The target is a maltose/galactoside acetyltransferase domain-containing protein, or possibly one domain of it. The binding site spans several beta strands and their neighboring loops, and the binder is a nanobody.

Target sequence: MKRIKMKNNTTKFVWDGDNCVDKYTELIEQYYYDSKEERMEHKKEMESNGWNDSGQVKEMVSGSLMPGAKNPPVHVWFGSYYKTIRE

Starting nanobody: QVQLVESGGGLVQAGGSLRLSCAASGYTSGIIQIGWFRQAPGKEREGVAAMDWSGDDPLYADSVKGRFTISRDKGKNTVYLQMDSLKPEDTATYYCAALSRRPYDGLSLQWGQGTQVTVSS

Modelled complex:
């Protein structure tokens, strides 16, 4: 079953000197999945609701490239979706 | 997505030297770590050397310490493995690997296609 990794929103302001010239909110939702099929089905659902798929389908959730590390890389099916809201 | 292309492999006699190159392209500003792995026939792929993308303190496998040196050229997004005092047991396919993160994304690992190093006695 899909699991929520993270949901976040961040409102950002863009300044030109003392003048605010832009304001927007970035929304991010990230998930882990048990299979490629579950990942691809959820992509369709998220895109139908106006989310953009970052395109990354697996995340390395543990392990290291450093020699001598005892943890082999572990990958999990992953989805990251984002959209921008403006007021 | 980072793309990695290894080069510099070949046939060399024991005691000789080779320098491997790994050219990184695509979204290279997200690279966090990069390293070299090797796999001999019938053996598991093993880490050889790695470094943080910004660090000056690389780490090496015990079997290559003092003989191999990892370094990078920020201007070209190229990582090198200088291999000195080569031994027949260093014979393997050598792979470059990068650990990276793009905005809005998670940590990802990319591999090159590998370059063959053969050390004859």
């Amino acid at each position: 079953m899909k699991r929520i990794k993270m949901k976040n929103n961040t409102t950002k302001f863009v300044w030109d000197g003392d003048n605010c010239v832009d304001k927007y909110t970035e929304l991010i939702e990230q998930y882990y999945y048990d299979s490629k099929e579950e990942r691809m089905e959820h992509k369709k659902e998220m895109e139908s609701n106006g989310w953009n798929d970052s395109g990354q389908v697996k995340e390395m959730v543990s392990g290291s490239l450093m020699p001598g590390a005892k943890n082999p890389p572990v990958h999990v099916w992953f989805g990251s979706y984002y959209k921008t809201i403006r007021e | 997505q980072v793309q990695l292309v290894e080069s510099g492999g070949g046939l060399v006699q024991a005691g000789g030297s080779l320098r491997l190159s790994c050219a990184a392209s695509g979204y290279t500003s997200g690279i966090i770590q990069i390293g070299w792995f090797r796999q001999a026939p019938g053996k598991e792929r093993e880490g050889v050397a790695a470094m943080d993308w910004s660090g000056d303190d690389p780490l090496y496998a015990d079997s290559v310490k003092g003989r191999f040196t990892i370094s990078r050229d920020k201007g070209k997004n190229t990582v090198y493995l200088q291999m000195d005092s080569l031994k027949p047991e260093d014979t393997a396919t050598y792979y470059c690997a990068a650990l990276s993160r793009r905005p809005y994304d998670g940590l990802s690992l990319q591999w090159g296609q590998g370059t063959q190093v053969t050390v004859s006695s």

Residues are numbered sequentially along each chain, not by an antibody scheme. The nanobody's CDR3 loop lies across the target's strands, while CDR1, CDR2 and framework residue Phe37 meet the target's Leu65 and Met66. Every structure and binding change here is computed, not measured.

## Positions 51 and 109

The binder's Met51 grazes the target's Met66, and its Leu109 rests on Met60, Pro73 and His75. In which direction do methionine 51 to tryptophan and leucine 109 to isoleucine push binding?

Nowhere much, the model predicts, so the starting design remains the running best. Trp51 stays peripheral, and Ile109 trades the target's His75 for Leu65, plausibly an even exchange.

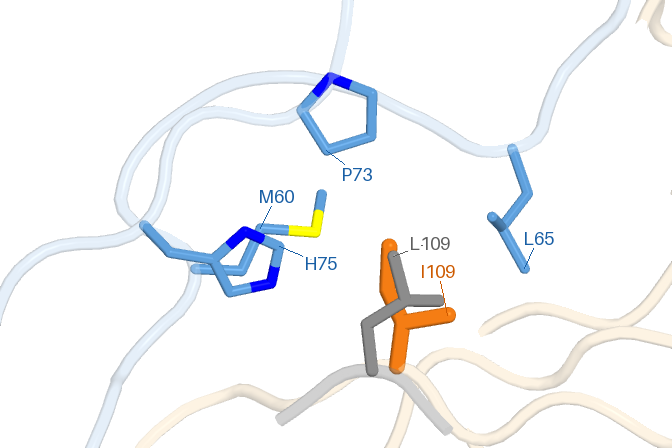
Leucine 109 to isoleucine beside the target's Met60, Leu65, Pro73 and His75, with the old side chain gray, the new orange and target residues blue. These views use one predicted model apiece and draw its polar contacts as dashes; the text follows the consensus of the predictions, so the two can differ.

## Positions 51 and 107

The binder's Leu107 hydrogen-bonds through its backbone to the target's Gln56, Glu59 and Met60. Suppose leucine 107 to arginine accompanies methionine 51 to tryptophan. What happens?

Predicted binding improves, and both enter the running best. Arg107 loses the Glu59 bond but adds bonds to the target's backbone at Met60 and Gly63. Arginine's long reach and hydrogen-bond donors are the likelier explanation, since Trp51 still hardly touches the target.

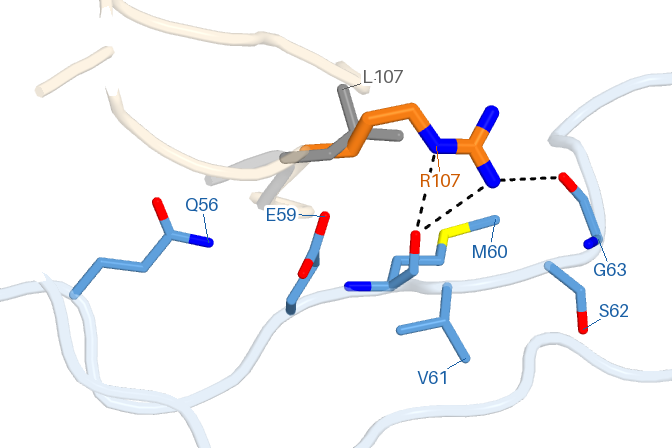
Leucine 107 to arginine near the target's Gln56 and Glu59 through Gly63.

## Positions 33 and 105

The binder's Gln33 bonds to the target's Leu65 backbone and packs against Leu65 and Met66. Its Asp105 bonds to Ser54 and leans on Gln56. Do glutamine 33 to glutamate and aspartate 105 to isoleucine strengthen binding?

No, the prediction is much worse, with no reliable pose, and both are dropped. Glutamate may be the trouble: it lacks glutamine's hydrogen-bond donor and puts charge beside a greasy loop.

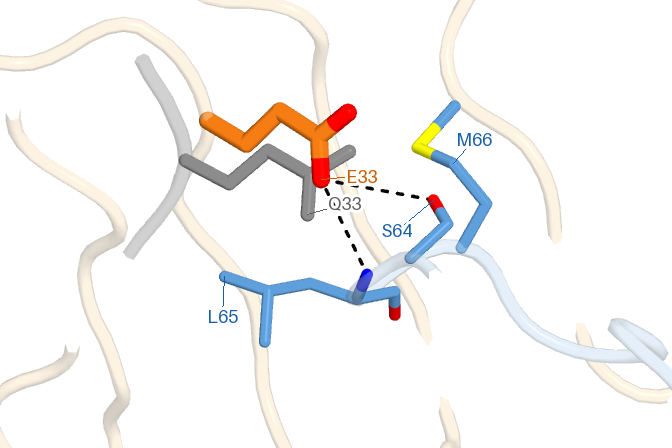
Glutamine 33 to glutamate by the target's Ser64, Leu65 and Met66.

## Positions 106, 107 and 108

The binder's Gly106 bonds to the target's Gln56, Ser108 brushes it, and Arg107 holds the target's backbone. With glycine 106 to lysine, arginine 107 to lysine and serine 108 to glutamate, would binding get stronger?

No, it is predicted to weaken sharply, and none is kept. The model cannot place this design confidently, though lysine may be unable to reproduce arginine's bonds.

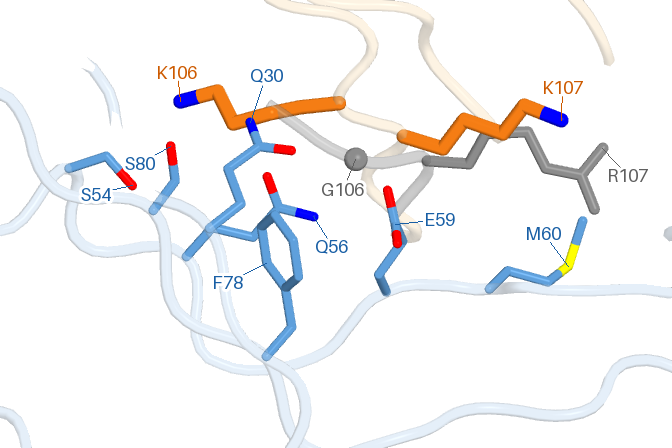
Glycine 106 and arginine 107, each to lysine, near the target's Gln56, Glu59 and Met60.

## Positions 59 and 105

The binder's Leu59 packs against the target's Met66, and Asp105 still bonds to Ser54. Given leucine 59 to phenylalanine and aspartate 105 to glycine, would the nanobody hold more firmly?

No, about as firmly in the model, so the running best stands. Phe59 keeps the Met66 contact, while Gly105 gives up the Ser54 bond. New packing by the binder's Asp52 and Arg102 may compensate.

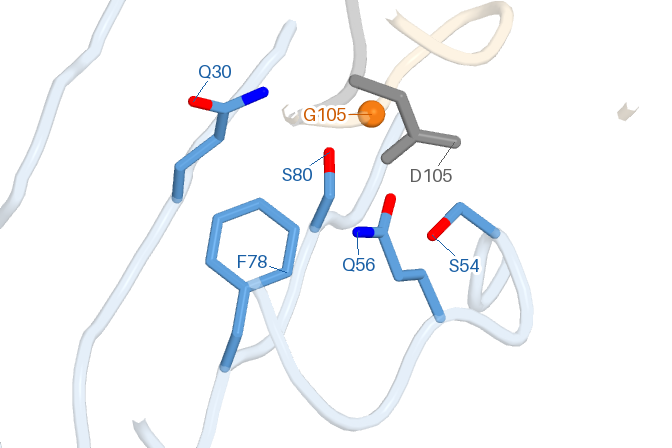
Aspartate 105 to glycine among the target's Gln30, Ser54, Gln56, Phe78 and Ser80.

## Positions 107, 108 and 109

Beside the binder's Arg107, Ser108 skims the target's Gln56 and Leu109 touches Met60 and Leu65. Would you expect arginine 107 to tyrosine, serine 108 to glutamine and leucine 109 to valine to push affinity up or down?

Down, by prediction, and they are discarded. Tyr107 and Gln108 pack against the target's Glu59 and Gln56, respectively. That apparently cannot repay losing arginine's side-chain bonds and position 109's contact with Met60.

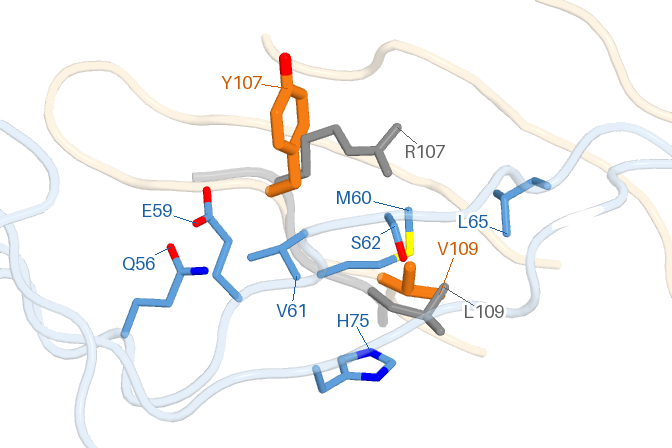
Arginine 107 to tyrosine and leucine 109 to valine around the target's Glu59, Met60 and Leu65.

## Positions 33 and 105 again

The binder's Gln33 bonds to the target's Leu65, and Asp105 to Ser54. Which way do glutamine 33 to serine and aspartate 105 to serine move binding?

Downward in the model, so neither stays. Both serines only graze the target. Since glycine at 105 was tolerated earlier, the shortened side chain at 33 is the stronger suspect.

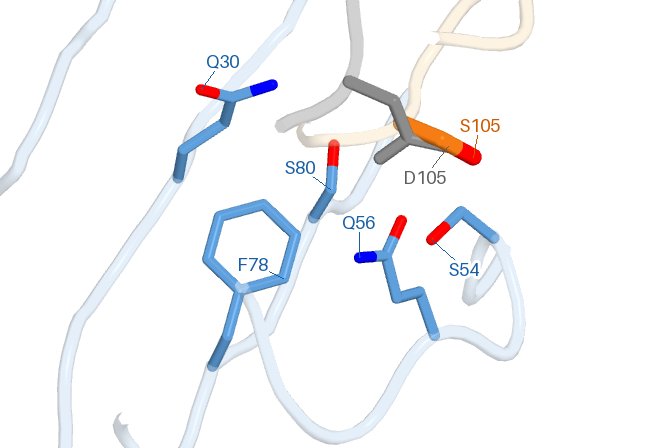
Aspartate 105 to serine near the target's Gln30, Ser54, Gln56, Phe78 and Ser80.

## Positions 104 and 108

The binder's Tyr104 packs against the target's Ile28, with backbone bonds to Gln30 and Ser80, while Ser108 barely reaches Gln56. Suppose we introduce tyrosine 104 to isoleucine and serine 108 to methionine. What happens?

Binding is predicted to improve, and both join the running best. Ile104 keeps those contacts and adds the target's Tyr82, while Met108 settles against Gln56. Better nonpolar packing at either position could explain it.

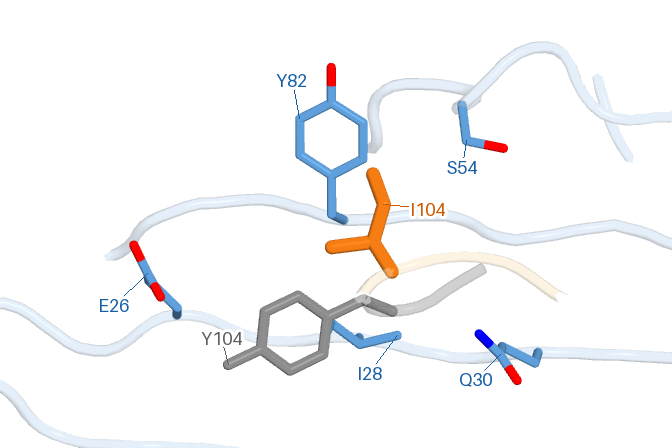
Tyrosine 104 to isoleucine by the target's Glu26, Ile28, Gln30, Ser54 and Tyr82.

## Positions 51, 105 and 106

The binder's Trp51 grazes the target's Met66, Asp105 contacts Ser54 and Gln56, and Gly106 offers Gln56 a backbone bond. Do tryptophan 51 to methionine, aspartate 105 to isoleucine and glycine 106 to asparagine strengthen binding?

Yes, the model says, and all three are carried forward. Asn106 keeps the backbone bond and also packs against and hydrogen-bonds to the target's Glu59. Ile105 rests on Gln56 without the Ser54 bond, and Met51 remains peripheral. Gaining Glu59 and shedding a charge may both help.

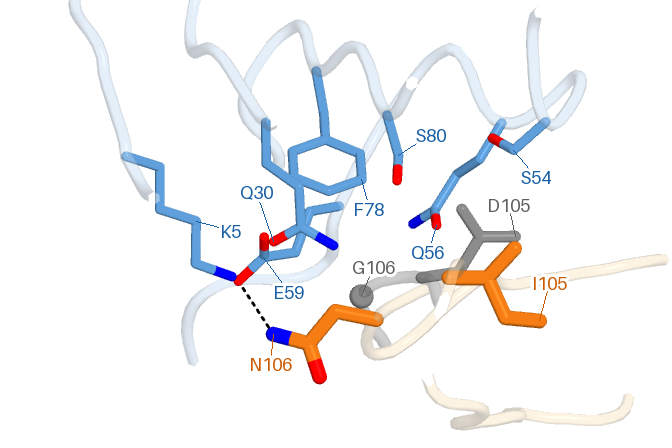
Glycine 106 to asparagine and aspartate 105 to isoleucine near the target's Ser54, Gln56 and Glu59.

## Positions 59, 97 and 99

The binder's Leu59 now touches the target's Met66 and Pro67, Ala97 brushes Leu65, and Leu99 packs against Met60 and Leu65. With leucine 59 to phenylalanine, alanine 97 to asparagine and leucine 99 to lysine, would binding get stronger?

No, the prediction falls steeply and gives no trustworthy pose, so they are dropped. Putting polar and charged groups against a hydrophobic patch is a plausible cause.

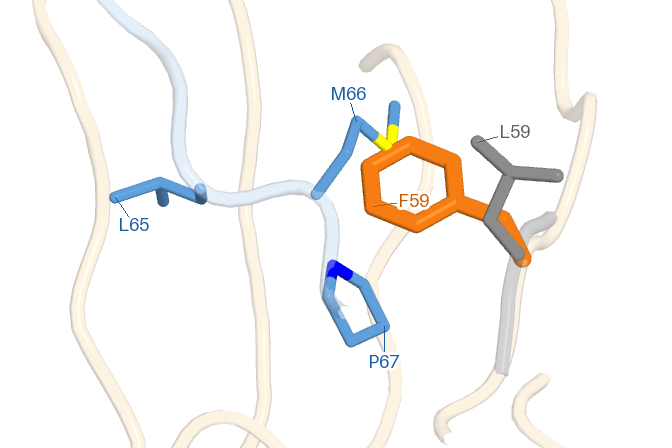
Leucine 59 to phenylalanine, laid onto the earlier design's pose, by the target's Leu65, Met66 and Pro67.

## Positions 34, 103 and 105

The binder's Ile34 skims the target's Leu65, Pro103 skims Ile28 and Gln30, and Ile105 rests on Gln56. Would isoleucine 34 to leucine, proline 103 to arginine and isoleucine 105 to leucine give a firmer hold?

No, a far weaker one is predicted, and none stays. Both leucines keep the old contacts, and Arg103 even forms a salt bridge with the target's Glu26. The contacts explain little, though losing proline may loosen CDR3.

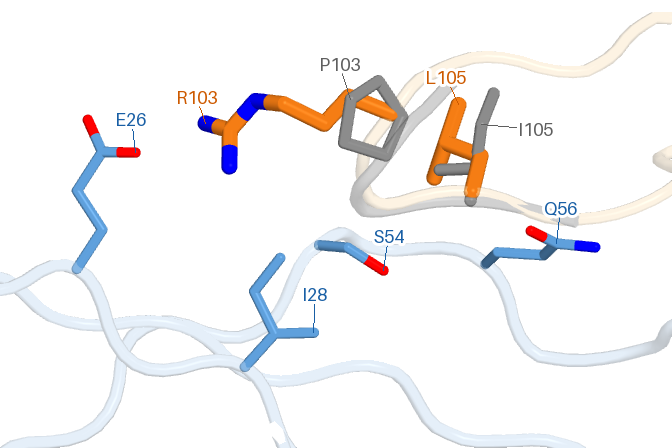
Proline 103 to arginine and isoleucine 105 to leucine near the target's Glu26, Ile28, Ser54 and Gln56.

## Positions 32 and 109

The binder's Ile32 has no consistent target contact, and Leu109 now only brushes the target's Leu65 and His75. Do you think isoleucine 32 to threonine and leucine 109 to valine send affinity up or down?

Down, as computed, leaving the running best unchanged. Thr32 stays out of contact and Val109 actually packs against the target's Met60 and Leu65, so the contacts don't explain the loss.

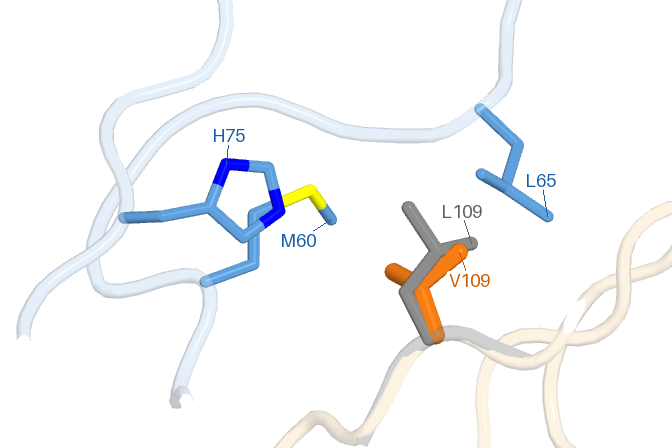
Leucine 109 to valine beside the target's Met60, Leu65 and His75.

## Positions 99 and 105

The binder's Leu99 sits against the target's Met60 and Leu65, and Ile105 against Gln56. In which direction do leucine 99 to isoleucine and isoleucine 105 to valine push binding?

Steeply downward, the model predicts, and both are dropped. Those contacts survive and Ile99 adds the target's Ser64, but the binder's Leu59 loses Pro67. Isoleucine's branch near the backbone may shift the fit.

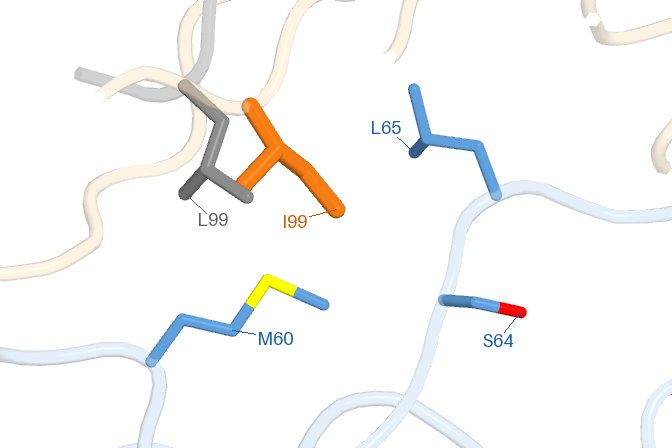
Leucine 99 to isoleucine by the target's Met60, Ser64 and Leu65.

## Positions 59 and 107

The binder's Leu59 covers the target's Met66 and Pro67, and Arg107 bonds to Met60 and Gly63. Suppose we make leucine 59 to arginine and arginine 107 to tyrosine. What follows?

Predicted binding weakens greatly, with no dependable pose, and neither is kept. The pair puts charge on a nonpolar contact and removes arginine's bonds at 107, and either could hurt.

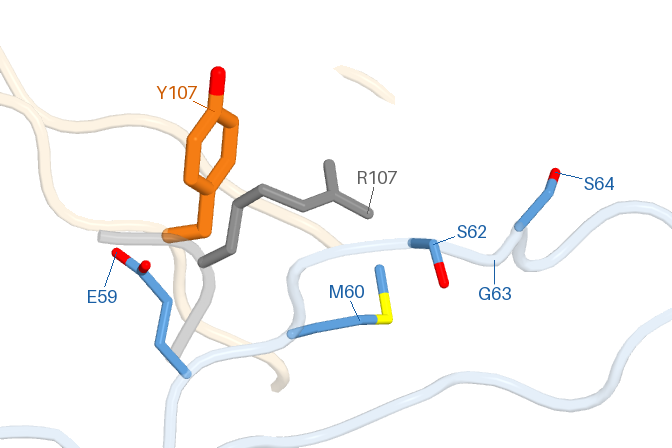
Arginine 107 to tyrosine near the target's Glu59, Met60, Ser62, Gly63 and Ser64.

## Positions 52, 59 and 103

The binder's Asp52 grazes the target's Met66, which Leu59 packs against, and Pro103 lightly touches Ile28 and Gln30. Do aspartate 52 to serine, leucine 59 to methionine and proline 103 to asparagine strengthen binding?

No, the prediction is far worse, and they are discarded. Without a credible pose the cause is unclear, though proline's rigidity is again lost.

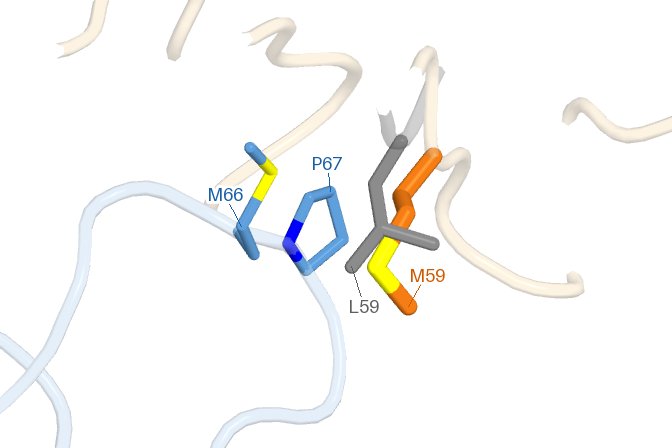
Leucine 59 to methionine beside the target's Met66 and Pro67.

## Positions 105 and 109

The binder's Ile105 leans on the target's Gln56, and Leu109 skims Leu65 and His75. If it carried isoleucine 105 to leucine and leucine 109 to phenylalanine, would binding get stronger?

No, it is expected to weaken greatly, so neither stays. The model finds no convincing placement, perhaps because the ring crowds the interface or leucine alters the loop.

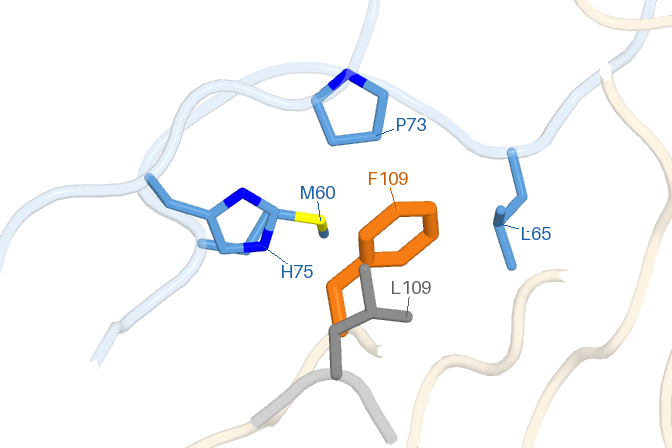
Leucine 109 to phenylalanine among the target's Met60, Leu65, Pro73 and His75.

## Positions 59 and 106

The binder's Leu59 touches the target's Met66 and Pro67, and Asn106 bonds to Gln56 and Glu59. With leucine 59 to tyrosine and asparagine 106 to glutamine, would it hold more firmly?

No, much less firmly in the model, and both are dropped. Tyr59 misses the target's Pro67, while Gln106 reaches Phe78 but loses the Glu59 hydrogen bond. The longer amide may overshoot its partner.

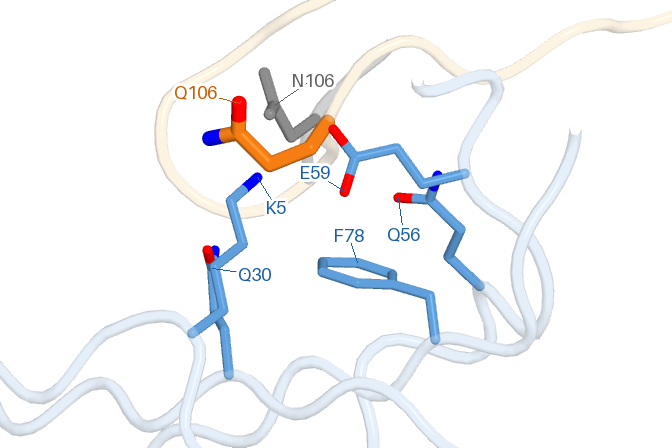
Asparagine 106 to glutamine near the target's Lys5, Gln30, Gln56, Glu59 and Phe78.

## Positions 105 and 106

The binder's Ile105 and Asn106 lie against the target's Gln56 and Glu59, respectively. What is your guess for isoleucine 105 to aspartate and asparagine 106 to aspartate: affinity up or down?

Far down, by prediction, with no reliable pose, so neither is kept. Earlier designs accommodated Asp105, which suggests repulsion between Asp106 and the target's Glu59.

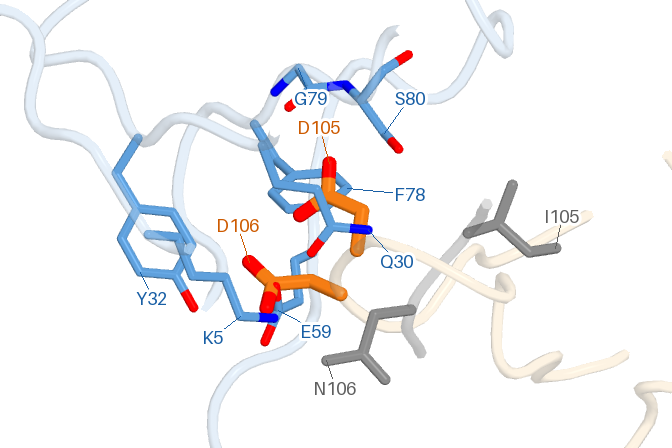
Isoleucine 105 and asparagine 106, each to aspartate, laid onto the earlier design's pose near the target's Gln30, Glu59 and Phe78.

## Positions 52 and 99

The binder's Asp52 brushes the target's Met66, and Leu99 packs against Met60 and Leu65. Which way do aspartate 52 to asparagine and leucine 99 to isoleucine push binding?

Sharply downward in the model, and both are dropped. Asn52 stays peripheral. Ile99 again adds the target's Ser64 as the binder's Leu59 loses Pro67, and Arg107 also loses a bond to Met60. The repeat casts suspicion on Ile99, though it never appears alone.

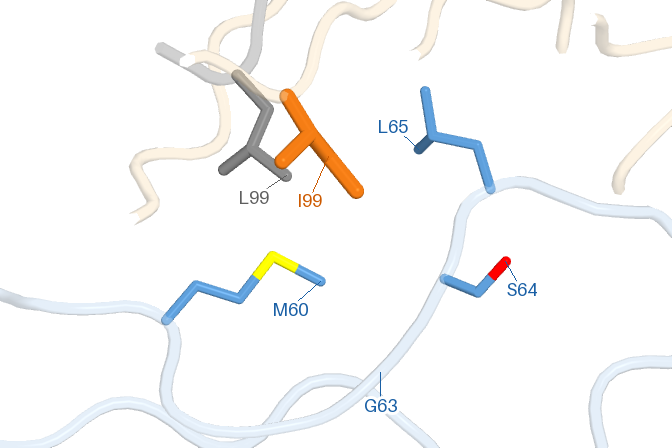
Leucine 99 to isoleucine by the target's Met60, Gly63, Ser64 and Leu65.

## What the target wants

The best design overall carries Ile104, Ile105, Asn106, Arg107 and Met108, with position 51 back at methionine. It is predicted to bind far better than the start, with a confidently modelled interface.

Final nanobody: QVQLVESGGGLVQAGGSLRLSCAASGYTSGIIQIGWFRQAPGKEREGVAAMDWSGDDPLYADSVKGRFTISRDKGKNTVYLQMDSLKPEDTATYYCAALSRRPIINRMLQWGQGTQVTVSS

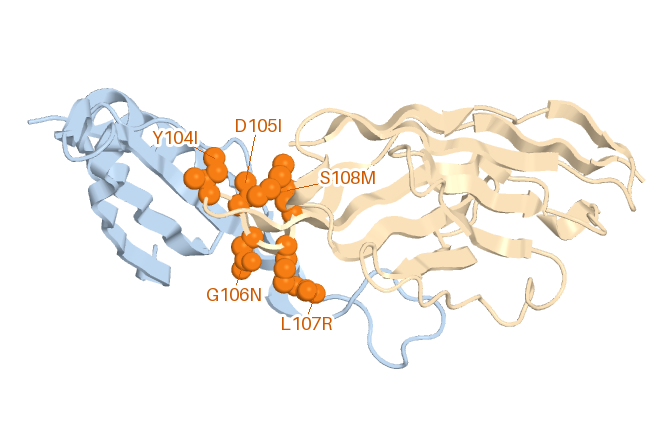
The final complex, with the target pale blue, the binder pale orange and side chains that differ from the start as orange spheres.

Along CDR3, the predictions favor a compact hydrophobic residue at 104 against the target's Ile28 and Tyr82, and isoleucine at 105 and methionine at 108 against Gln56. Between them, they favor a short, neutral amide at 106 for the target's Glu59 and arginine at 107 for the backbone of Met60 and Gly63.

Around the target's Met60, Leu65, Met66 and Pro67, they favor keeping the binder's Phe37, Ala50, Leu59 and Leu99 for nonpolar packing, and Gln33 for its bond to the Leu65 backbone.

Most substitutions came in groups, so individual blame is tentative. Still, the predictions argue against charge at binder positions 33, 59 or 99, an acid at 106, isoleucine at 99, valine or phenylalanine at 109, and replacing Pro103 or Arg107.